Interviewer: The target is a PadR family transcriptional regulator from a Cytophagales bacterium: MSRRYQIGEFEEIIMLTVGILNTEAYGVAIKKEIEERLGRHVSMGALHTGLYRLEERGFLTSRLGEASNKRGGKPKRFFSVTAKGQEELKQVMDHRTALWRSIPNGVFQVIPTDL

The starting nanobody, numbered sequentially along its chain, is: QVQLVESGGGLVQAGGSLRLSCAASGFTSGMIIAHWYRQAPGKEREWVAAIIIGNGDTHYADSVKGRFTISRDNAKNTVYLQMNSLKPEDTAVYYCNVEEAPEDEDEVDYWGQGTQVTVSA

Co-folded model of the target and the binder:
């Protein structure tokens, strides 16, 4: 049996974005980063569902950070990609890269470089 | 309908202890983060403590750190605040606040009615 992927495309994007934000990966920042980098709309509801599922499955973990006066002193919840999440993400990226690199030169004429 | 019912408040002498409970019901997706807040007469509501339900991570306001402990009993859907070494400054109405999902700017959360804690000198 070939290994099936345990994460979908949106979950992959969330995990990459959490990694990009490093220690500053809280929900609003994650949403803003995805929208700015990829030019796509992300609702907070969809993001929340993705974050919850990724943490439940052990691909993310979270911690409470410093409280803020803006939220009545309520602390922000920061996310990190676990070792399990990093391994899964690397496998997904490696498989896609292998497929991309297998495209014969010249088949995609609008792409200026080989991958 | 979501309901949060606080209990365990009362009158206690300085240096004493109380344990507050917040019994939760009516959630469809379950509690994600639980908080305790307090409000003394004439003051703004103040955040006290929080717990992430799923992993047990906790955070406390500096004014209560080392004296208060937040905890959860998942089987009873109940959140607790153990308050030790109480001071007159801890006198307030204590409120349970529960988030059903993480919200960073626009909080979708629920509040209990509060329970009075009075600490006499």
């Amino acid at each position: 049996m070939s290994r099936r992927y345990q994460i979908g495309e949106f979950e992959e994007i969330i995990m990459l974005t959490v990694g990009i934000l490093n220690t500053e990966a809280y929900g609003v920042a994650i949403k803003k980063e995805i929208e700015e980098r990829l030019g796509r709309h992300v609702s907070m509801g969809a993001l929340h569902t993705g974050l919850y599922r990724l943490e439940e499955r052990g691909f993310l973990t979270s911690r409470l950070g410093e409280a803020s006066n803006k939220r009545g002193g309520k602390p922000k919840r920061f996310f990190s990609v676990t070792a399990k999440g990093q391994e899964e993400l690397k496998q997904v990226m490696d498989h896609r890269t292998a497929l991309w690199r297998s495209i014969p030169n010249g088949v995609f004429q609008v792409i200026p470089t080989d991958l | 309908q979501v309901q949060l019912v606080e209990s365990g408040g009362g009158l206690v002498q300085a240096g004493g202890s109380l344990r507050l409970s917040c019994a939760a019901s009516g959630f469809t997706s379950g509690m994600i983060i639980a908080h305790w807040y307090r409000q003394a007469p004439g003051k703004e509501r103040e955040w006290v403590a929080a717990i992430i339900i799923g992993n047990g991570d906790t955070h406390y306001a500096d004014s209560v750190k080392g004296r208060f402990t937040i905890s959860r009993d998942n089987a009873k859907n109940t959140v607790y605040l153990q308050m030790n070494s109480l001071k007159p400054e801890d006198t307030a109405v204590y409120y349970c606040n529960v988030e059903e999902a993480p919200e960073d700017e626009d909080e979708v959360d629920y509040w209990g009615q509060g329970t009075q804690v009075t600490v006499s000198a």

Designer: Every structure and outcome here is computed, not measured.

Interviewer: What is your verdict on Ile33→Asp in the binder's CDR1: a help, a hindrance, or neither?

Designer: A large hindrance, as predicted. Ile33 rests against the target's Arg77, and with aspartate the complex has no reliable pose. Although the charges look complementary, this spot probably needs a nonpolar side chain.

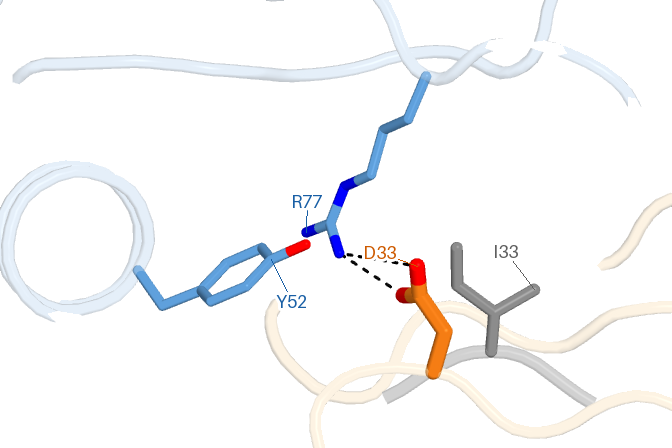
Ile33→Asp near the target's Tyr52 and Arg77, with the old side chain gray, the new one orange and target residues blue. Each close-up shows one of several predicted models, with close polar atoms joined by dashes; the text follows the consensus of the predictions, so the two can differ.

Interviewer: Does Glu105→Thr, in CDR3, make this a weaker binder?

Designer: No, a stronger one in the prediction. Glu105 has no consistent partner, whereas threonine grazes the target's Gly45 and Thr49, and the binder's Asp106 gains a hydrogen bond to the Gly45 backbone. A smaller, neutral residue may let the loop settle against that helix. This becomes the working design.

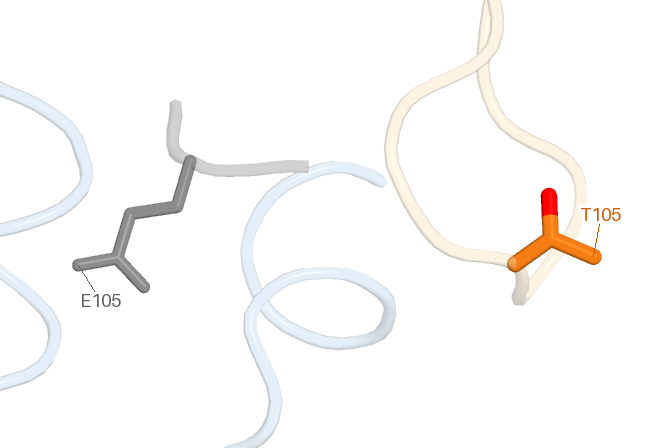
Glu105→Thr, with the old binder laid onto the new pose and no target residue close enough to draw.

Interviewer: Explain how Glu99→Arg/Ala101→Thr/Asp106→Glu changes binding.

Designer: It severely erodes predicted binding. These CDR3 positions supply, respectively, a salt bridge to the target's Lys74, packing on Tyr52 and the bond to Gly45; the variant has no dependable pose. Arginine facing lysine is a plausible culprit, but no substitution is tested alone.

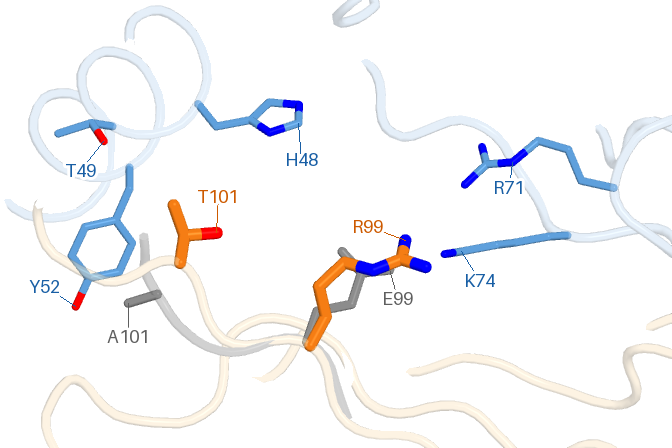
Glu99→Arg and Ala101→Thr laid onto the earlier pose, near the target's His48, Thr49, Tyr52, Arg71 and Lys74.

Interviewer: Is Ile52→Gln, in CDR2, a help or a hindrance?

Designer: A major predicted hindrance. The binder's Ile52 lies against the target strand at Ser62, Arg63 and Leu64, and glutamine leaves no convincing pose. A polar amide presumably makes a poor replacement for that hydrophobic packing.

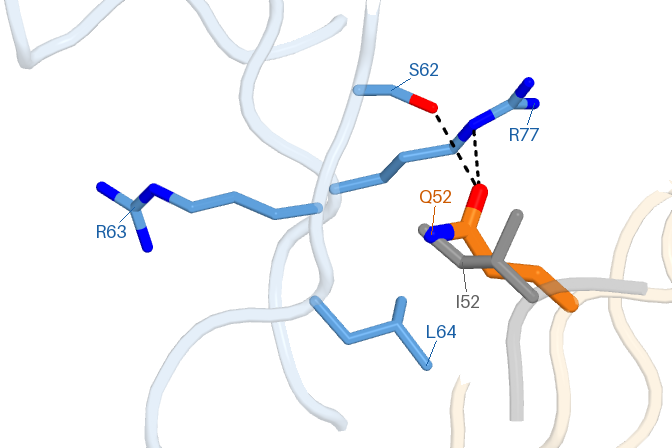
Ile52→Gln beside the target's Ser62, Arg63, Leu64 and Arg77.

Interviewer: Does Ile32→Asp, in CDR1, weaken binding?

Designer: No, it is predicted to strengthen it. Aspartate keeps isoleucine's contact with the target's Tyr52 and adds a salt bridge to Arg77. The binder's Ile52 also meets Arg77, while its Asn55 and Glu107 hydrogen-bond to the target's Glu55 and His48, though Asp106 releases Gly45. The gain may come from these shifts together. We keep it.

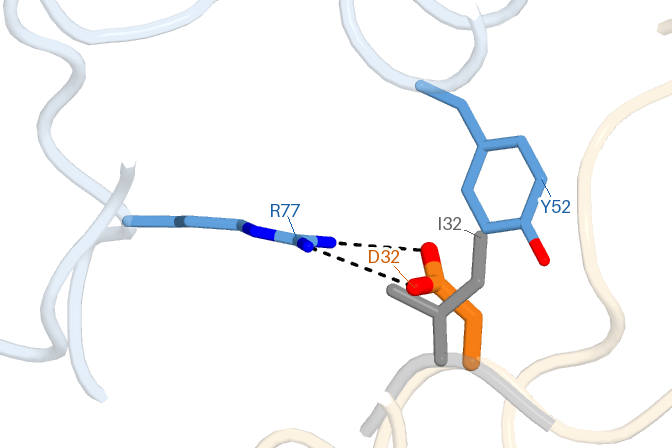
Ile32→Asp near the target's Tyr52 and Arg77.

Interviewer: How does Gly54→Leu/His59→Ser/Ala101→Tyr change things?

Designer: It boosts predicted binding. In CDR2, leucine reaches the target's Tyr52 and Glu55, where glycine has no stable contact. Serine gives up histidine's packing on the target's Gly65 and Pro75 but retains Leu64 and the Gly65 backbone bond. In CDR3, tyrosine lies on the target's Met44 and His48 instead of Tyr52.

The binder's Thr105 also bonds backbone to backbone with Gly45, while its Asp32 and Pro102 lose helix contacts. Larger side chains may cover the helix better, but the credit can't be divided. All three join the working design.

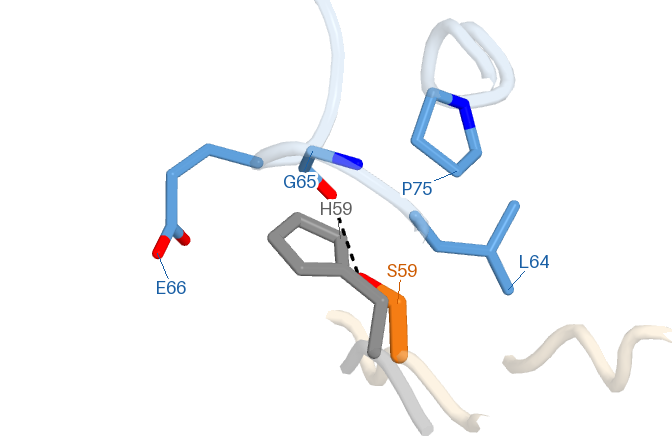
His59→Ser beside the target's Leu64, Gly65, Glu66 and Pro75.

Interviewer: Your verdict on Asn55→Ile/Tyr101→Phe/Thr105→Pro?

Designer: Neither help nor hindrance, by prediction. Isoleucine replaces asparagine's hydrogen bonds to the target's Glu55 and Ser62 with packing. Phenylalanine keeps His48 but loses Met44, and proline, which has no backbone NH, drops the Gly45 bond and only brushes Met44. The target's Lys74 trades salt bridges with the binder's Glu99 and Glu107 for contacts with Tyr37 and Asn97. Gains and losses may cancel, and the working design stays.

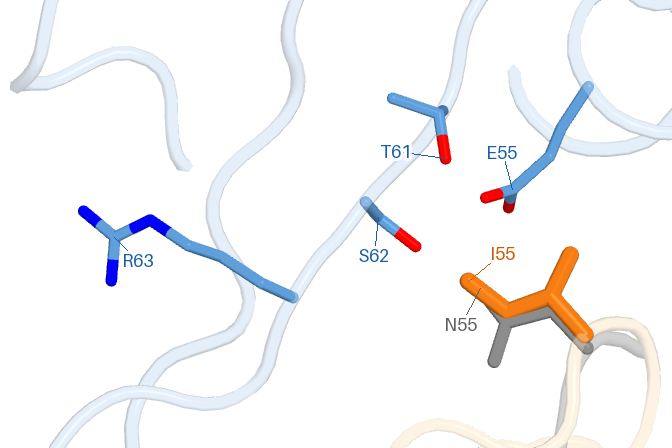
Asn55→Ile near the target's Glu55, Thr61, Ser62 and Arg63.

Interviewer: Does Asn55→His make a weaker binder?

Designer: Yes, far weaker in the model. Histidine still bonds to the target's Glu55 and the Ser62 backbone, but not the Ser62 side chain. The binder's Leu54 leaves the target's Tyr52, and Tyr101 moves there from Met44 and His48. Since isoleucine is tolerated in the previous combination, the ring's fit may matter more than the missing bond.

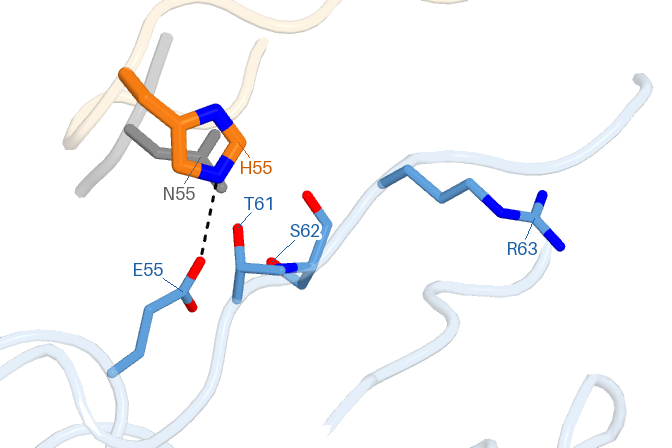
Asn55→His near the target's Glu55, Thr61, Ser62 and Arg63.

Interviewer: Explain what Asp32→Arg does.

Designer: It leaves predicted binding about as is. The salt bridge to the target's Arg77 disappears, and the new arginine lies against Tyr52 instead. That packing apparently compensates, so a negative charge here seems optional. Asp32 stays.

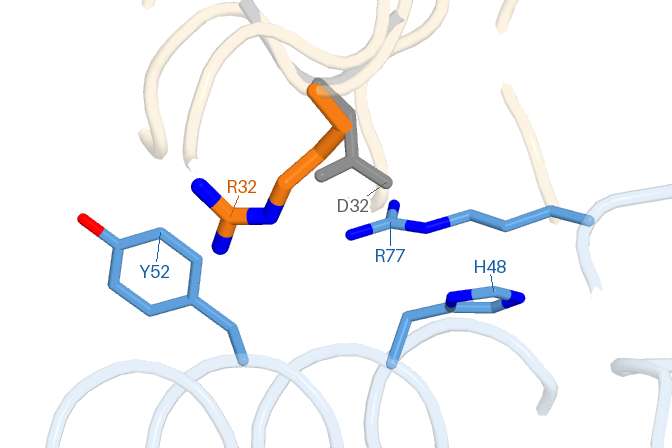
Asp32→Arg near the target's His48, Tyr52 and Arg77.

Interviewer: Would Asp104→Ser, in CDR3, help or hinder?

Designer: Neither, really, the prediction says. Aspartate only skims the target's Ser43, Gly45 and Ala46, and serine has no lasting contact, so there seems little to lose. It isn't carried forward.

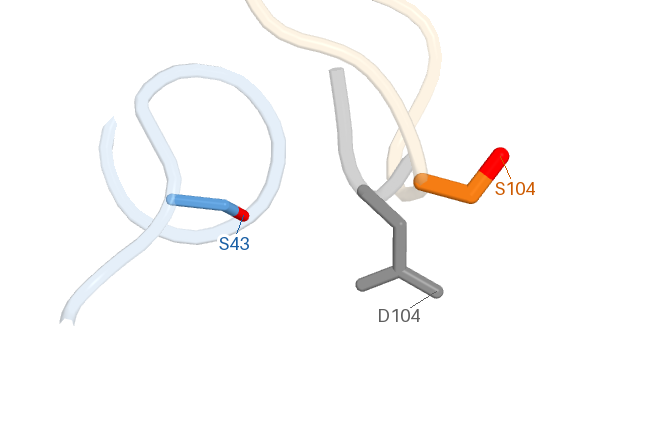
Asp104→Ser near the target's Ser43.

Interviewer: Is binding weaker with Ala50→Pro/Asp106→Tyr?

Designer: Yes, much weaker, as computed. In CDR2, proline presses on the target's Leu64, which alanine merely grazes, while tyrosine loses aspartate's light touch on Met44 and Gly45. The binder's Tyr101 shifts from Met44 and His48 to Tyr52, and Thr105 loses its Gly45 bond. Proline might strain the binder's strand, or tyrosine might displace CDR3; the pair can't tell us which.

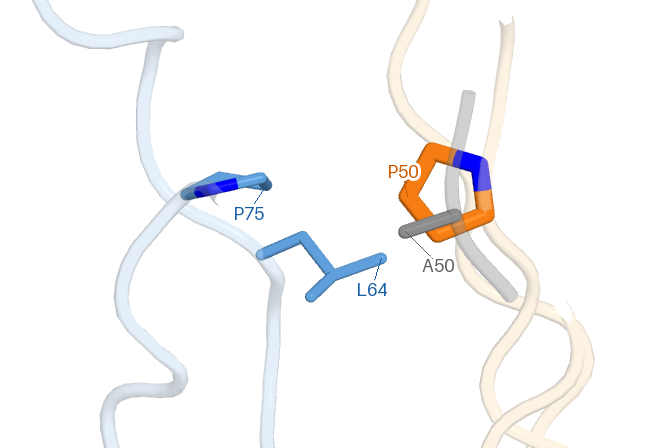
Ala50→Pro near the target's Leu64 and Pro75.

Interviewer: How does Asp57→Leu, in CDR2, affect binding?

Designer: It sharply erodes it in the prediction. Both residues contact the target's Arg63, but leucine can't make aspartate's hydrogen bond to the Leu64 backbone, and the binder's Ser59 loses its bond to Gly65 too. This stretch of target backbone appears to need polar partners.

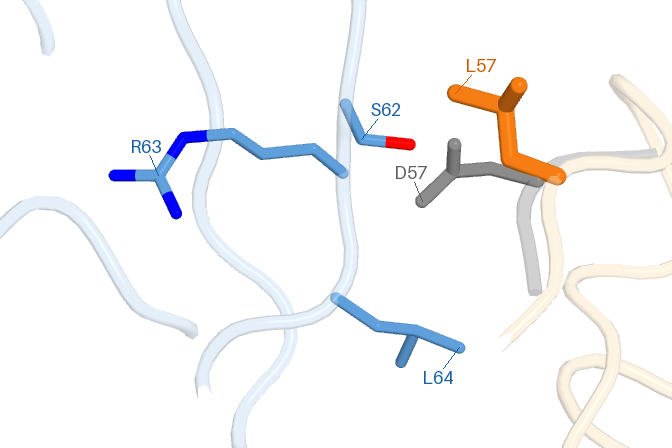
Asp57→Leu beside the target's Ser62, Arg63 and Leu64.

Interviewer: And your verdict on Ser59→Thr?

Designer: No real predicted difference. Threonine keeps the contact with the target's Leu64 and adds Pro75, but loses the Gly65 bond, while the binder's Trp47 comes off Lys74. The extra methyl's packing may offset those losses. We stay with serine.

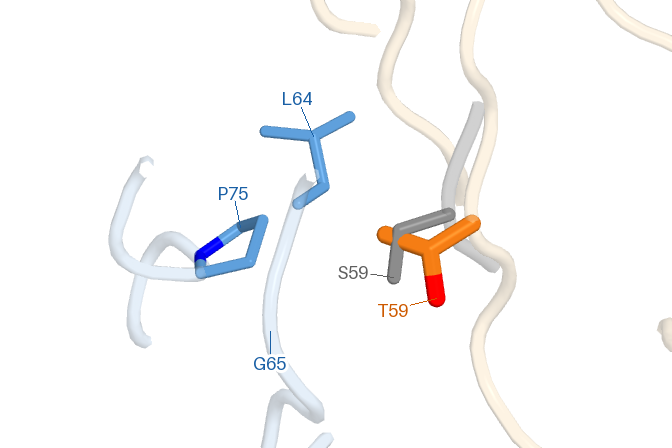
Ser59→Thr near the target's Leu64, Gly65 and Pro75.

Interviewer: Does Ala50→Tyr weaken the binder?

Designer: Yes, greatly, in the prediction. Alanine sits just within reach of the target's Leu64, and with tyrosine no credible pose emerges. There is probably too little room for an aromatic ring.

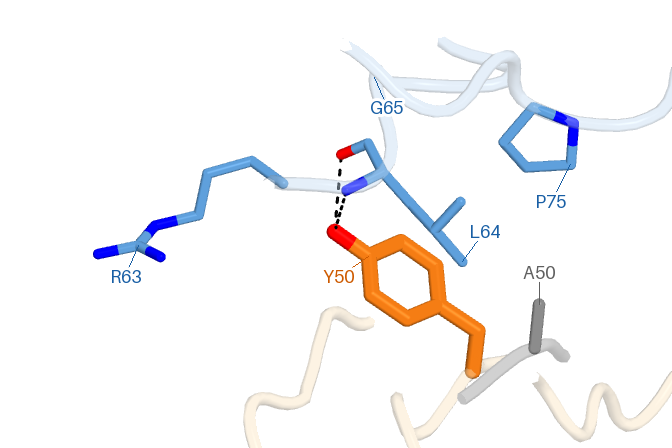
Ala50→Tyr near the target's Arg63, Leu64, Gly65 and Pro75.

Interviewer: Tell me briefly what Thr105→Val does.

Designer: It leaves modelled binding essentially unchanged. Valine has a similar shape and makes the same backbone bond to the target's Gly45, suggesting the hydroxyl is dispensable. Threonine remains in the working design.

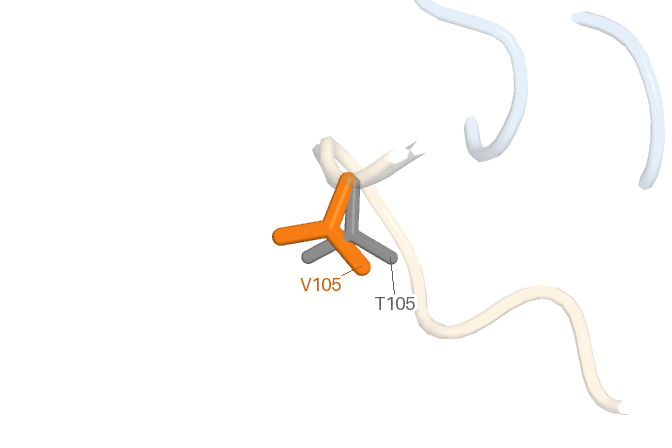
Thr105→Val, with no target residue close enough to draw.

Interviewer: Is Asn55→Ala a help, a hindrance, or neither?

Designer: A large predicted hindrance. Alanine loses the hydrogen bonds to the target's Glu55 and Ser62 and scarcely reaches either. The binder's Tyr101 also leaves Met44, and its Glu107 and Asp109 lose their salt bridges to Lys74. Considering isoleucine and histidine too, I infer that this site needs filling with the right shape, which asparagine supplies along with hydrogen bonds.

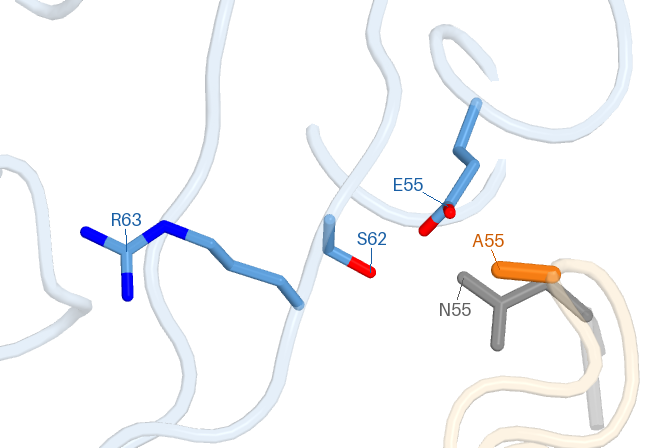
Asn55→Ala near the target's Glu55, Ser62 and Arg63.

Interviewer: Does Asp32→Gly/Ile52→Leu give a weaker binder?

Designer: Yes, it is expected to be far weaker. Glycine forfeits the salt bridge to the target's Arg77, while leucine touches the same residues as isoleucine. The binder's Tyr101 swings from Met44 toward the target's Tyr52 and Arg77, Asn55 loses a bond to Ser62, and Thr105 lets go of Gly45. Arginine at position 32 also lacks the bridge without penalty, so glycine's missing side chain or leucine's different branching may be responsible.

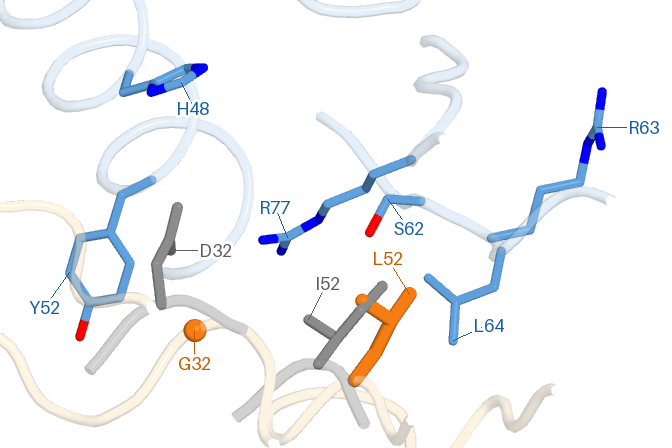
Ile52→Leu and Asp32→Gly near the target's His48, Tyr52, Ser62, Arg63, Leu64 and Arg77.

Interviewer: Explain how Gly30→Arg/Asp32→Glu, both in CDR1, changes binding.

Designer: It boosts predicted binding. Glycine has no regular partner, but arginine lies against the target's Tyr52, and glutamate preserves the salt bridge to Arg77. Covering the aromatic ring may help, as may glutamate's longer reach; the effects aren't separated. Both enter the working design.

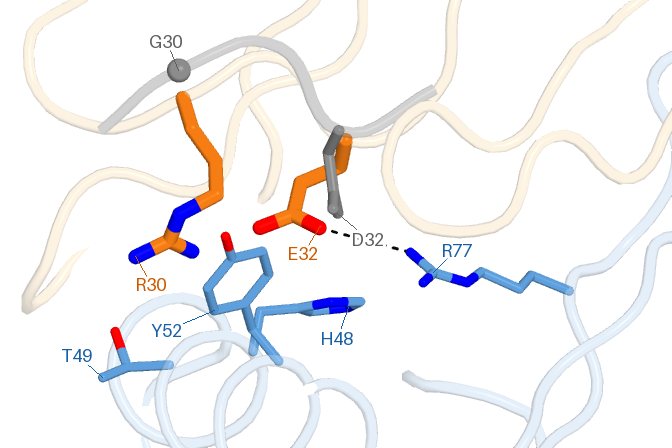
Asp32→Glu and Gly30→Arg near the target's His48, Thr49, Tyr52 and Arg77.

Interviewer: What is your verdict on Arg30→Pro?

Designer: Neither better nor worse, as predicted. Proline also rests on the target's Tyr52, and the binder's Glu32 gains packing and a hydrogen bond with His48. Position 30 seems not to need a positive charge. Arg30 stays.

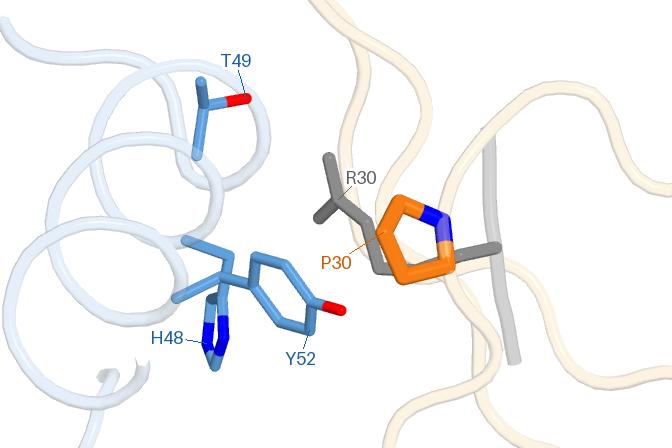
Arg30→Pro near the target's His48, Thr49 and Tyr52.

Interviewer: Which design comes out best overall?

Designer: The one carrying Gly30→Arg/Ile32→Glu/Gly54→Leu/His59→Ser/Ala101→Tyr/Glu105→Thr. It is predicted to bind far better than the starting nanobody, with a confidently modelled interface.

Its sequence is: QVQLVESGGGLVQAGGSLRLSCAASGFTSRMEIAHWYRQAPGKEREWVAAIIILNGDTSYADSVKGRFTISRDNAKNTVYLQMNSLKPEDTAVYYCNVEEYPEDTDEVDYWGQGTQVTVSA

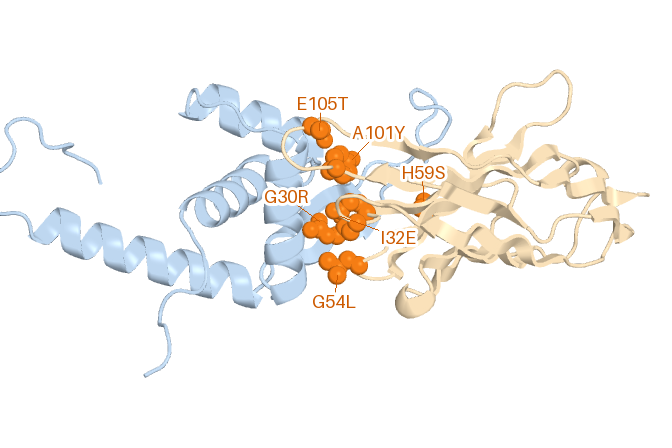
The whole final complex, with the target pale blue, the binder pale orange and side chains that differ from the start as orange spheres.

Interviewer: What does this target want from a binder?

Designer: Along the target's strands, the predictions favor hydrophobic packing from the binder's Ile33 and Ile52, with polar residues alongside: Asn55 bonding to the target's Glu55 and Ser62, and Asp57 to the Leu64 backbone. Binder position 59 takes serine or threonine, and position 50 does best as alanine.

At the target's Lys74 loop, they favor keeping the binder's Trp47 and His35 for packing, and the acidic Glu99, Glu107 and Asp109 for salt bridges, though these aren't tested individually.

On the target's helix, they favor the binder's Leu54 and either arginine or proline at position 30 against Tyr52, Tyr101 against Met44 and His48, and threonine or valine at 105 for a backbone bond to Gly45. Binder position 32 can pair an acid with Arg77 or lay an arginine on Tyr52.

They argue against aspartate at binder position 33, glutamine at 52, tyrosine at 50, alanine or histidine at 55, and leucine at 57. Variants that pull the binder's Tyr101 off the target's Met44 and toward Tyr52 also fare poorly in the predictions.